# Editing an antibody Fv against a Panagrolaimus C-type lectin domain

The target is a C-type lectin domain-containing protein from Panagrolaimus, possibly just one domain of it, and the binder is an antibody Fv.

Target sequence: MKSTTTTVTKYPIYANCTHPFIYFEPTHSCYGNWNFTGPMDWTTGEAYCELYGAHLVSIHSYDKQRFLGAMVNIAHNGFWTGAFSNDGGKSWAWSDRTPWDYNPFYSGYPKLHASACGVVWTDGIADLGCNNKVQTICKKSL

Starting design: VH: EVQLQQSGAELVKPGASVKLSCTSSGFTDTSYVMQWVKQRPEEGLEWIGRINTDSGTAKYDPKFQGKATITVDTSSNTAYLQLNSLTSEDTALYYCTRLRRIDDRLKSYWGQGTLVTVSA VL: DIQMTQSPASLSASVGETVTITCRASGNINNLLSWFQQKQGKSPQLLVYSASKLADGVPSRFSGSGSGTQYSLKINSLQPEDFGTYYCQHLYGYPFTFGGGTKLEIK

Computed backbone of the complex, before any changes:
Amino acid sequence: MKSTTTTVTKYPIYANCTHPFIYFEPTHSCYGNWNFTGPMDWTTGEAYCELYGAHLVSIHSYDKQRFLGAMVNIAHNGFWTGAFSNDGGKSWAWSDRTPWDYNPFYSGYPKLHASACGVVWTDGIADLGCNNKVQTICKKSL
Amino acid sequence: EVQLQQSGAELVKPGASVKLSCTSSGFTDTSYVMQWVKQRPEEGLEWIGRINTDSGTAKYDPKFQGKATITVDTSSNTAYLQLNSLTSEDTALYYCTRLRRIDDRLKSYWGQGTLVTVSA
Amino acid sequence: DIQMTQSPASLSASVGETVTITCRASGNINNLLSWFQQKQGKSPQLLVYSASKLADGVPSRFSGSGSGTQYSLKINSLQPEDFGTYYCQHLYGYPFTFGGGTKLEIK
Repeated sequence: MKSTTTTVTKYPIYANCTHPFIYFEPTHSCYGNWNFTGPMDWTTGEAYCELYGAHLVSIHSYDKQRFLGAMVNIAHNGFWTGAFSNDGGKSWAWSDRTPWDYNPFYSGYPKLHASACGVVWTDGIADLGCNNKVQTICKKSL
Repeated sequence: EVQLQQSGAELVKPGASVKLSCTSSGFTDTSYVMQWVKQRPEEGLEWIGRINTDSGTAKYDPKFQGKATITVDTSSNTAYLQLNSLTSEDTALYYCTRLRRIDDRLKSYWGQGTLVTVSA
Repeated sequence: DIQMTQSPASLSASVGETVTITCRASGNINNLLSWFQQKQGKSPQLLVYSASKLADGVPSRFSGSGSGTQYSLKINSLQPEDFGTYYCQHLYGYPFTFGGGTKLEIK
């Protein structure tokens, strides 16, 4: 059975995102995981996304932060983002090499952990050790 | 029609270097990972490494660190494998390969292979 | 790094028989495992991905199974075109190592 979403006034409902991916209009991209296989460390999660021409998600706006927070809420778990730091949390970058031009951190974060990576929660990202196993979320551009 | 076309066979002397190419045609996606795989005569497959076209960054199996250099030219859709300091152990068939995910299906594409023969 | 141990190294079987090939990973690979078939003088061809999903055009007599560190490829009712060499490969982080291969020969 086809799932149909309510038509939005500004843009058409987009059918190019096959389940389980969810469309985010402002980036014209699908977000999800093609074949969920359980939590992975950050490096493994990025390799998984890259294999299919994607990356762990980056966050450049409050709207996208809210969108990802909603996915956290629905899934009842956080997701690895592409955020990483090689200097103990002093400077941050995205794995997709897009600019670090928005502060995505949840209030009180980062806590300046060595070898830190970013997990998205309902209200932003938190830093976490990159060897922790967390669910992945990939961005596939349309 | 999509395909990966590899450069022709190479006959080279020990100590030399060689640069193999793999050109993508018919693909519409510009963000992908190209992998390189070695197969010595009558032996199995060995993963050498890969390159991400977005970053131009390569990753290698530790066994090939220093032996192999993988690069990409996105303007020509061509990936390269350079092999340095060739020895008889480098005599092999070299494949390029990439994956393409379309919806919930996975497609795997392989070049025809390039034979490198290292001979005194 | 994760190493793949594939068995058996070679296998002889008759047309119509059922065979099973196994791969063991040195660590959990979360079903990120592919099976390839390589016929003499040809490039490898994808048979199975994500441990159990058949690639397009692959006959249903092929099936993959397993989880964690143990995975199997089963070929029911062997056909003449099934003889060749089979490889597993994991995709759980770099490097994406292959199993040693299984040569399937006609008895």

The starting design sits over a target helix running through Thr44, Ala47, Tyr48, Glu50, Leu51 and Tyr52. VL CDR-L3 and VH CDR-H3 cover much of this helix, VL CDR-L1 reaches the target loop around Thr37, and VH CDR-H2 meets target Glu50, His55 and Arg97.

All structures and binding effects here come from computation, not measurement. Numbering is sequential along each chain, and "the reference" means the best design so far.

## 1. VH p.Leu99Val and VL p.Asn30Gln

VH Leu99 in CDR-H3 rests on target Leu51. VL Asn30 in CDR-L1 touches target Thr37 and hydrogen-bonds to the backbone of Thr37 and Pro39. These edits may render the binder far less potent than the reference, so both are dropped.

No reliable pose emerges. Valine may fall short of target Leu51, or glutamine may overshoot the loop, but the effects cannot be separated.

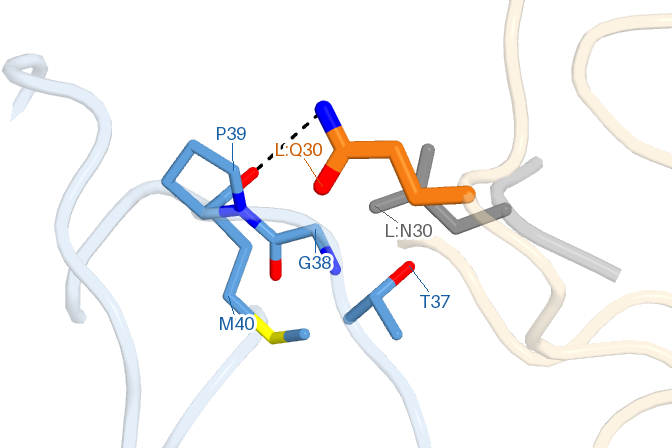
VL p.Asn30Gln beside target Thr37, Gly38, Pro39 and Met40, with the old side chain gray, the new one orange and the target's residues blue. Dashes in these pictures mark polar contacts in a single prediction; some don't hold up in repeat predictions, and the text doesn't count them.

## 2. VH p.Val33Ser and VH p.Ser55Thr

VH Val33 in CDR-H1 lies against target Glu50, and VH Ser55 in CDR-H2 against target Arg97. Assessed computationally, the variant outperforms the reference and takes its place.

VH Ser33 only grazes the target, while VH Thr55 keeps the Arg97 contact and adds a backbone hydrogen bond to it. VH Asn52 now packs against target Glu50, and VH Thr57 against Arg97. CDR-H2 seems better seated, though neither edit can take the credit alone.

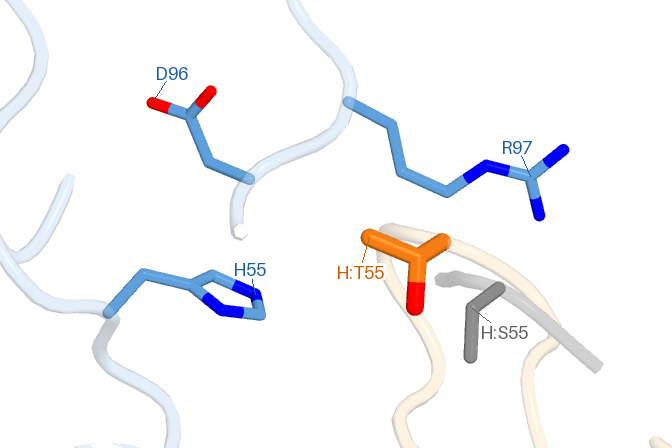
VH p.Ser55Thr with target His55, Asp96 and Arg97.

## 3. VL p.Lys53Asn

VL Lys53 in CDR-L2 just brushes target Phe36. If this edit is tested, it should come out behind the reference, so lysine stays.

Asparagine brushes the same residue. Elsewhere, VH Asn52 loses a hydrogen bond to target Glu50, and VH Arg101 loses its hydrogen bond and packing with target Tyr52. The local contacts do not explain these losses.

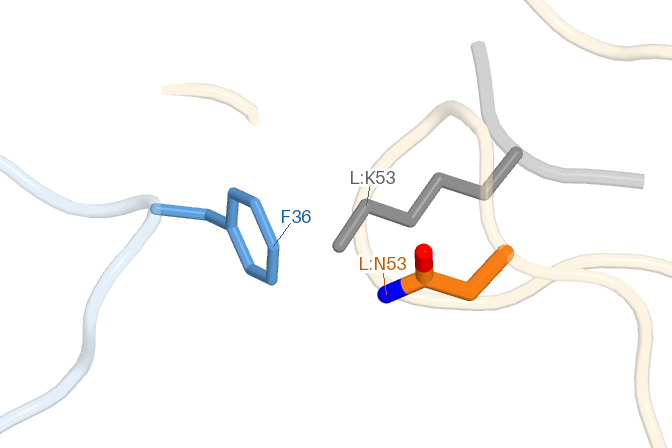
VL p.Lys53Asn next to target Phe36.

## 4. VL p.Tyr94Lys

VL Tyr94 in CDR-L3 covers target Ala47 and hydrogen-bonds to Glu50. Predicted affinity after this edit stands far below that of the reference, which is kept.

Lysine finds no lasting contact, although it could in principle pair with the glutamate. VL Leu32 and Gly93 pick up contacts, but VH Asn52, Thr57 and Arg101 lose some. A flexible, charged chain probably cannot replace a ring that covers the helix while positioning a hydroxyl.

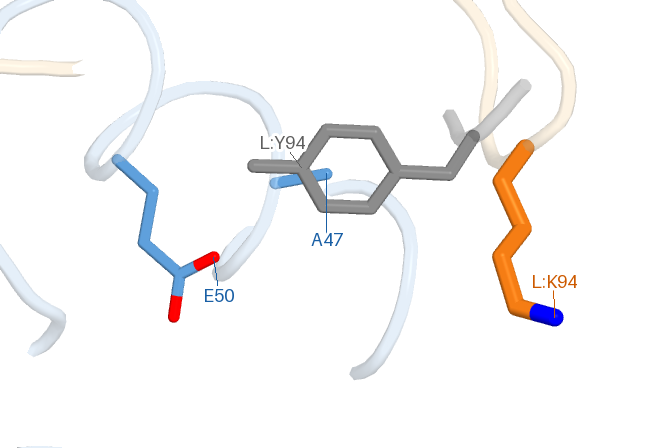
VL p.Tyr94Lys with target Ala47 and Glu50.

## 5. VL p.Phe96Leu

VL Phe96, also in CDR-L3, sits against target Leu51. For its replacement by leucine, the prediction is that binding worsens sharply, and the edit is discarded.

Leucine still reaches target Leu51, but VH contacts rearrange. VH Asn52 shifts its hydrogen bond to the backbone of target Glu50, and VH Arg101 leaves target Tyr52 for Thr18. The ring's bulk may help hold both chains in register on the helix.

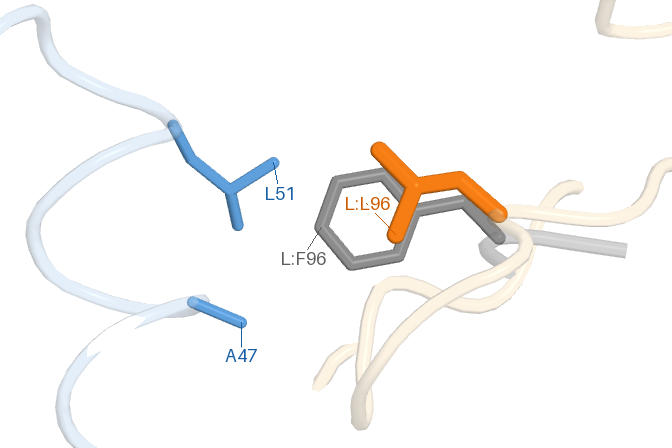
VL p.Phe96Leu with target Ala47 and Leu51.

## 6. VL p.Tyr94Gly

This edit removes the VL side chain that touches target Ala47 and hydrogen-bonds to Glu50. With glycine here, the binder is expected to bind much less tightly, so tyrosine remains.

Glycine makes no stable contact. VH Asn52 also lets go of target Glu50, and VH Thr57 of Arg97. Since lysine fares similarly, the missing tyrosine is the likely common cause.

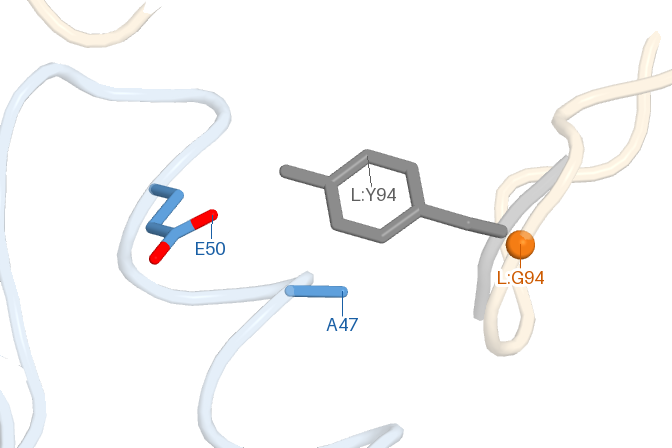
VL p.Tyr94Gly with target Ala47 and Glu50.

## 7. VH p.Asn52Leu

VH Asn52 in CDR-H2 both packs against and hydrogen-bonds to target Glu50. Leucine here may render the binder more potent, and this variant becomes the reference.

Leucine keeps the packing without the hydrogen bond. VL Asn30 gains a hydrogen bond to the backbone of target Gly38, and VL Ser50 one to target Asn35, while VH Thr55 loses its backbone bond to target Arg97 and VH Thr57 eases away. Target Glu50 already has polar partners in VH Arg50 and VL Tyr94, so covering its aliphatic stem may be worth more than supplying another.

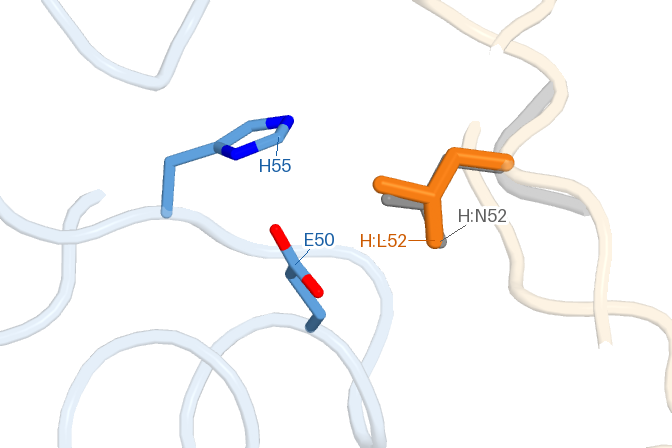
VH p.Asn52Leu with target Glu50 and His55.

## 8. VH p.Asp54Leu and VL p.Tyr49Leu

VH Asp54 in CDR-H2 lies against target His55 and hydrogen-bonds to it. VL Tyr49, a framework residue, has no persistent target contact. Assessed together, the edits yield a binder predicted to underperform the reference badly, and neither is retained.

The complex cannot be placed with confidence. Leucine cannot hydrogen-bond to the histidine, which is a plausible cause, but the framework edit could also disturb nearby loops.

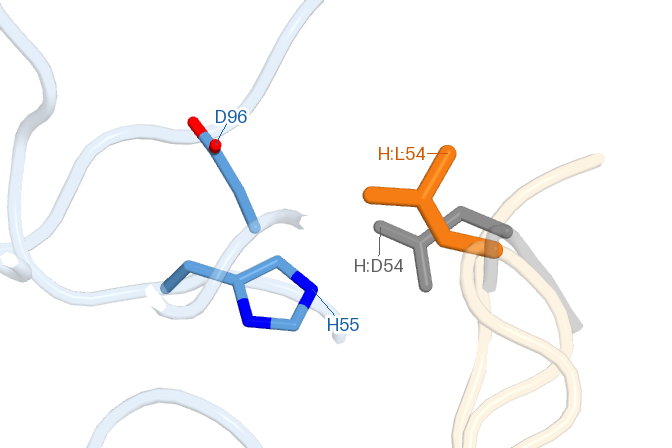
VH p.Asp54Leu near target His55 and Asp96, with the variant laid onto the earlier design's pose.

## 9. VH p.Ser33Leu

VH Ser33 makes only glancing contact with target Glu50 and Leu51. If leucine is tested here, it should come out about level with the reference, so serine stays.

Leucine packs against target Glu50. VL Asn30 trades its backbone partner from target Gly38 to Thr37, and VL Ser50 loses its bond to target Asn35. The position appears tolerant of size, with added contact bringing no net gain.

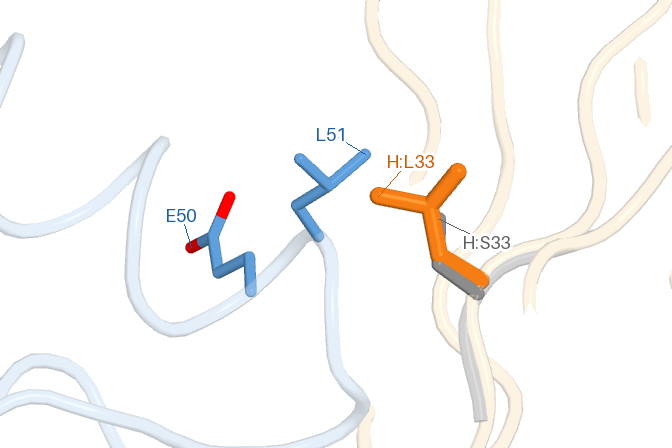
VH p.Ser33Leu with target Glu50 and Leu51.

## 10. VH p.Arg50Thr and VL p.Gly93Ser

VH Arg50 in CDR-H2 forms a salt bridge with target Glu50, and VL Gly93 in CDR-L3 skims target Thr44 and Ala47. Modelled affinity after these edits stands below that of the reference, and both are set aside.

VH Thr50 has no settled contact, and VL Ser93 only skims target Thr44. VH Thr55 and Thr57 gain hydrogen bonds to target Arg97, but VL loses interactions with target Asn35, Gly38 and Met40. The missing salt bridge is the natural suspect, though it is not isolated.

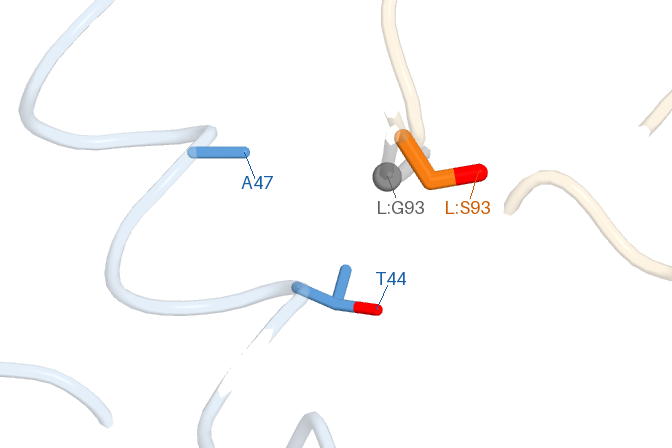
VL p.Gly93Ser with target Thr44 and Ala47.

## 11. VH p.Asp54Leu and VH p.Thr57Gln

VH Asp54 is the hydrogen-bond partner of target His55, while VH Thr57, further along CDR-H2, lightly touches target Arg97. For this pair, computed binding worsens greatly, and the reference is unchanged.

No dependable pose results. Sharing VH p.Asp54Leu with step 8 strengthens the suspicion that the aspartate matters, although each variant carries a second edit.

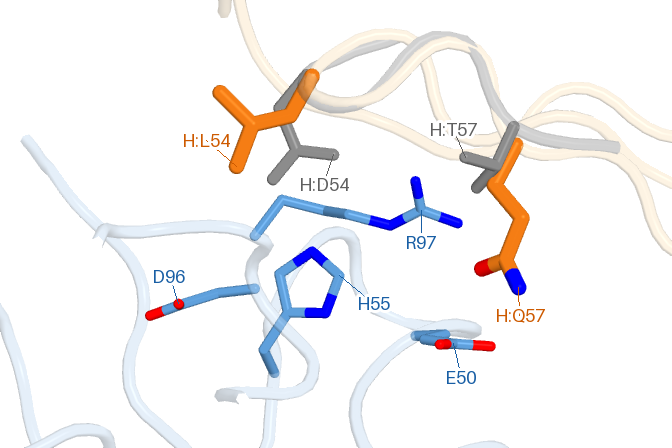
VH p.Asp54Leu and VH p.Thr57Gln near target Glu50, His55, Asp96 and Arg97, with the variant laid onto the earlier design's pose.

## 12. VH p.Leu52Asp and VL p.Tyr94Asn

Both original residues meet target Glu50: VH Leu52 by packing, and VL Tyr94 by a hydrogen bond while also covering target Ala47. With these edits, the binder is expected to bind far less tightly, so neither is carried forward.

The binding mode is uncertain. Aspartate may repel the target glutamate, but steps 4 and 6 suggest that losing the tyrosine could be enough.

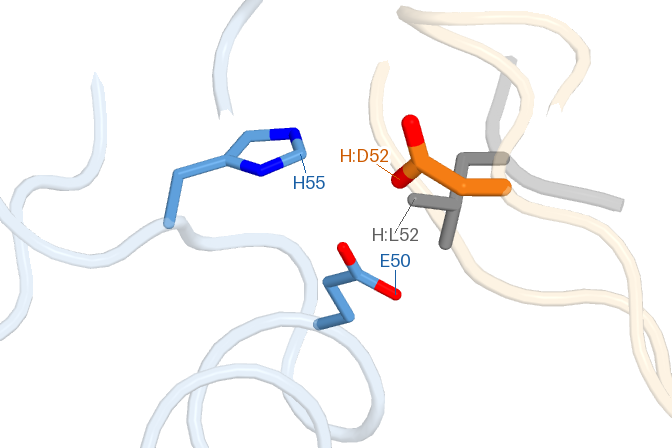
VH p.Leu52Asp near target Glu50 and His55.

## 13. VH p.Thr55Val

VH Thr55 rests against target Arg97, and valine swaps its hydroxyl for a methyl. The edit may render the binder less potent than the reference, so threonine is kept.

Valine preserves the packing, and VL Asn30 moves its hydrogen bond from target Gly38 to Thr37. These contacts explain little. A hydroxyl, which the original serine also has, may suit this polar patch or steady the loop.

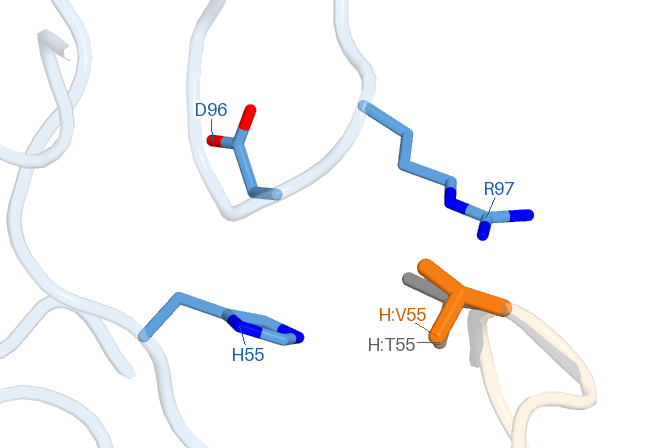
VH p.Thr55Val with target His55, Asp96 and Arg97.

## 14. VH p.Leu52Phe and VH p.Asp54Tyr

VH Leu52 lies against target Glu50, and VH Asp54 touches and hydrogen-bonds to target His55. Assessed with both aromatics in place, the binder is predicted to fall far short of the reference, and the edits are dropped.

No trustworthy pose is found. The rings may crowd CDR-H2, or losing the aspartate may itself be enough.

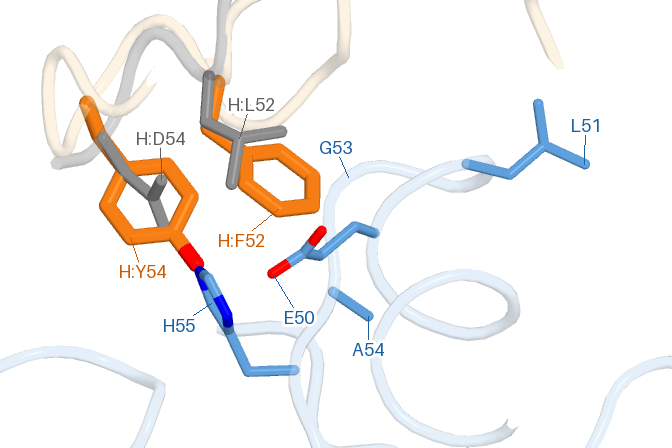
VH p.Leu52Phe and VH p.Asp54Tyr near target Glu50, Leu51, Gly53, Ala54 and His55, with the variant laid onto the earlier design's pose.

## The resulting design and what the target wants

The best design is the one from step 7, carrying VH p.Val33Ser, p.Asn52Leu and p.Ser55Thr with VL unchanged. It is predicted to bind far better than the start, with a confidently modelled interface.

Final design: VH: EVQLQQSGAELVKPGASVKLSCTSSGFTDTSYSMQWVKQRPEEGLEWIGRILTDTGTAKYDPKFQGKATITVDTSSNTAYLQLNSLTSEDTALYYCTRLRRIDDRLKSYWGQGTLVTVSA VL: DIQMTQSPASLSASVGETVTITCRASGNINNLLSWFQQKQGKSPQLLVYSASKLADGVPSRFSGSGSGTQYSLKINSLQPEDFGTYYCQHLYGYPFTFGGGTKLEIK

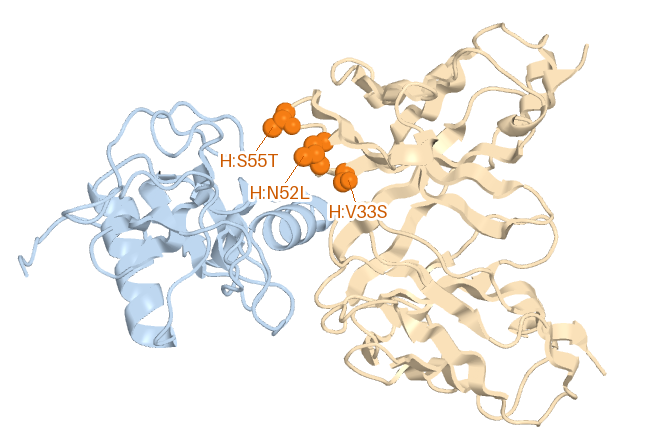
The whole final complex, with the target pale blue, the binder pale orange and side chains that differ from the start as orange spheres.

The predictions favor aromatic coverage of the target helix: VL Tyr94 over Ala47 and Glu50, and VL Phe96 on Leu51. VH Leu99 and VL Leu91 also cover target Leu51, though neither is tested alone.

Around target Glu50, they favor leucine at VH 52 and probably the salt bridge from VH Arg50. Toward target His55 and Arg97, they favor small polar side chains: threonine at VH 55 and, judging from paired edits, aspartate at VH 54. VL Asn30 supplies hydrogen bonds to the target's loop backbone, while VH 33 accepts serine or leucine about equally.

The predictions argue against giving up either ring at VL 94 or 96, making VH 54 or 55 hydrophobic, or replacing VL Lys53 with asparagine, however peripheral that position looks.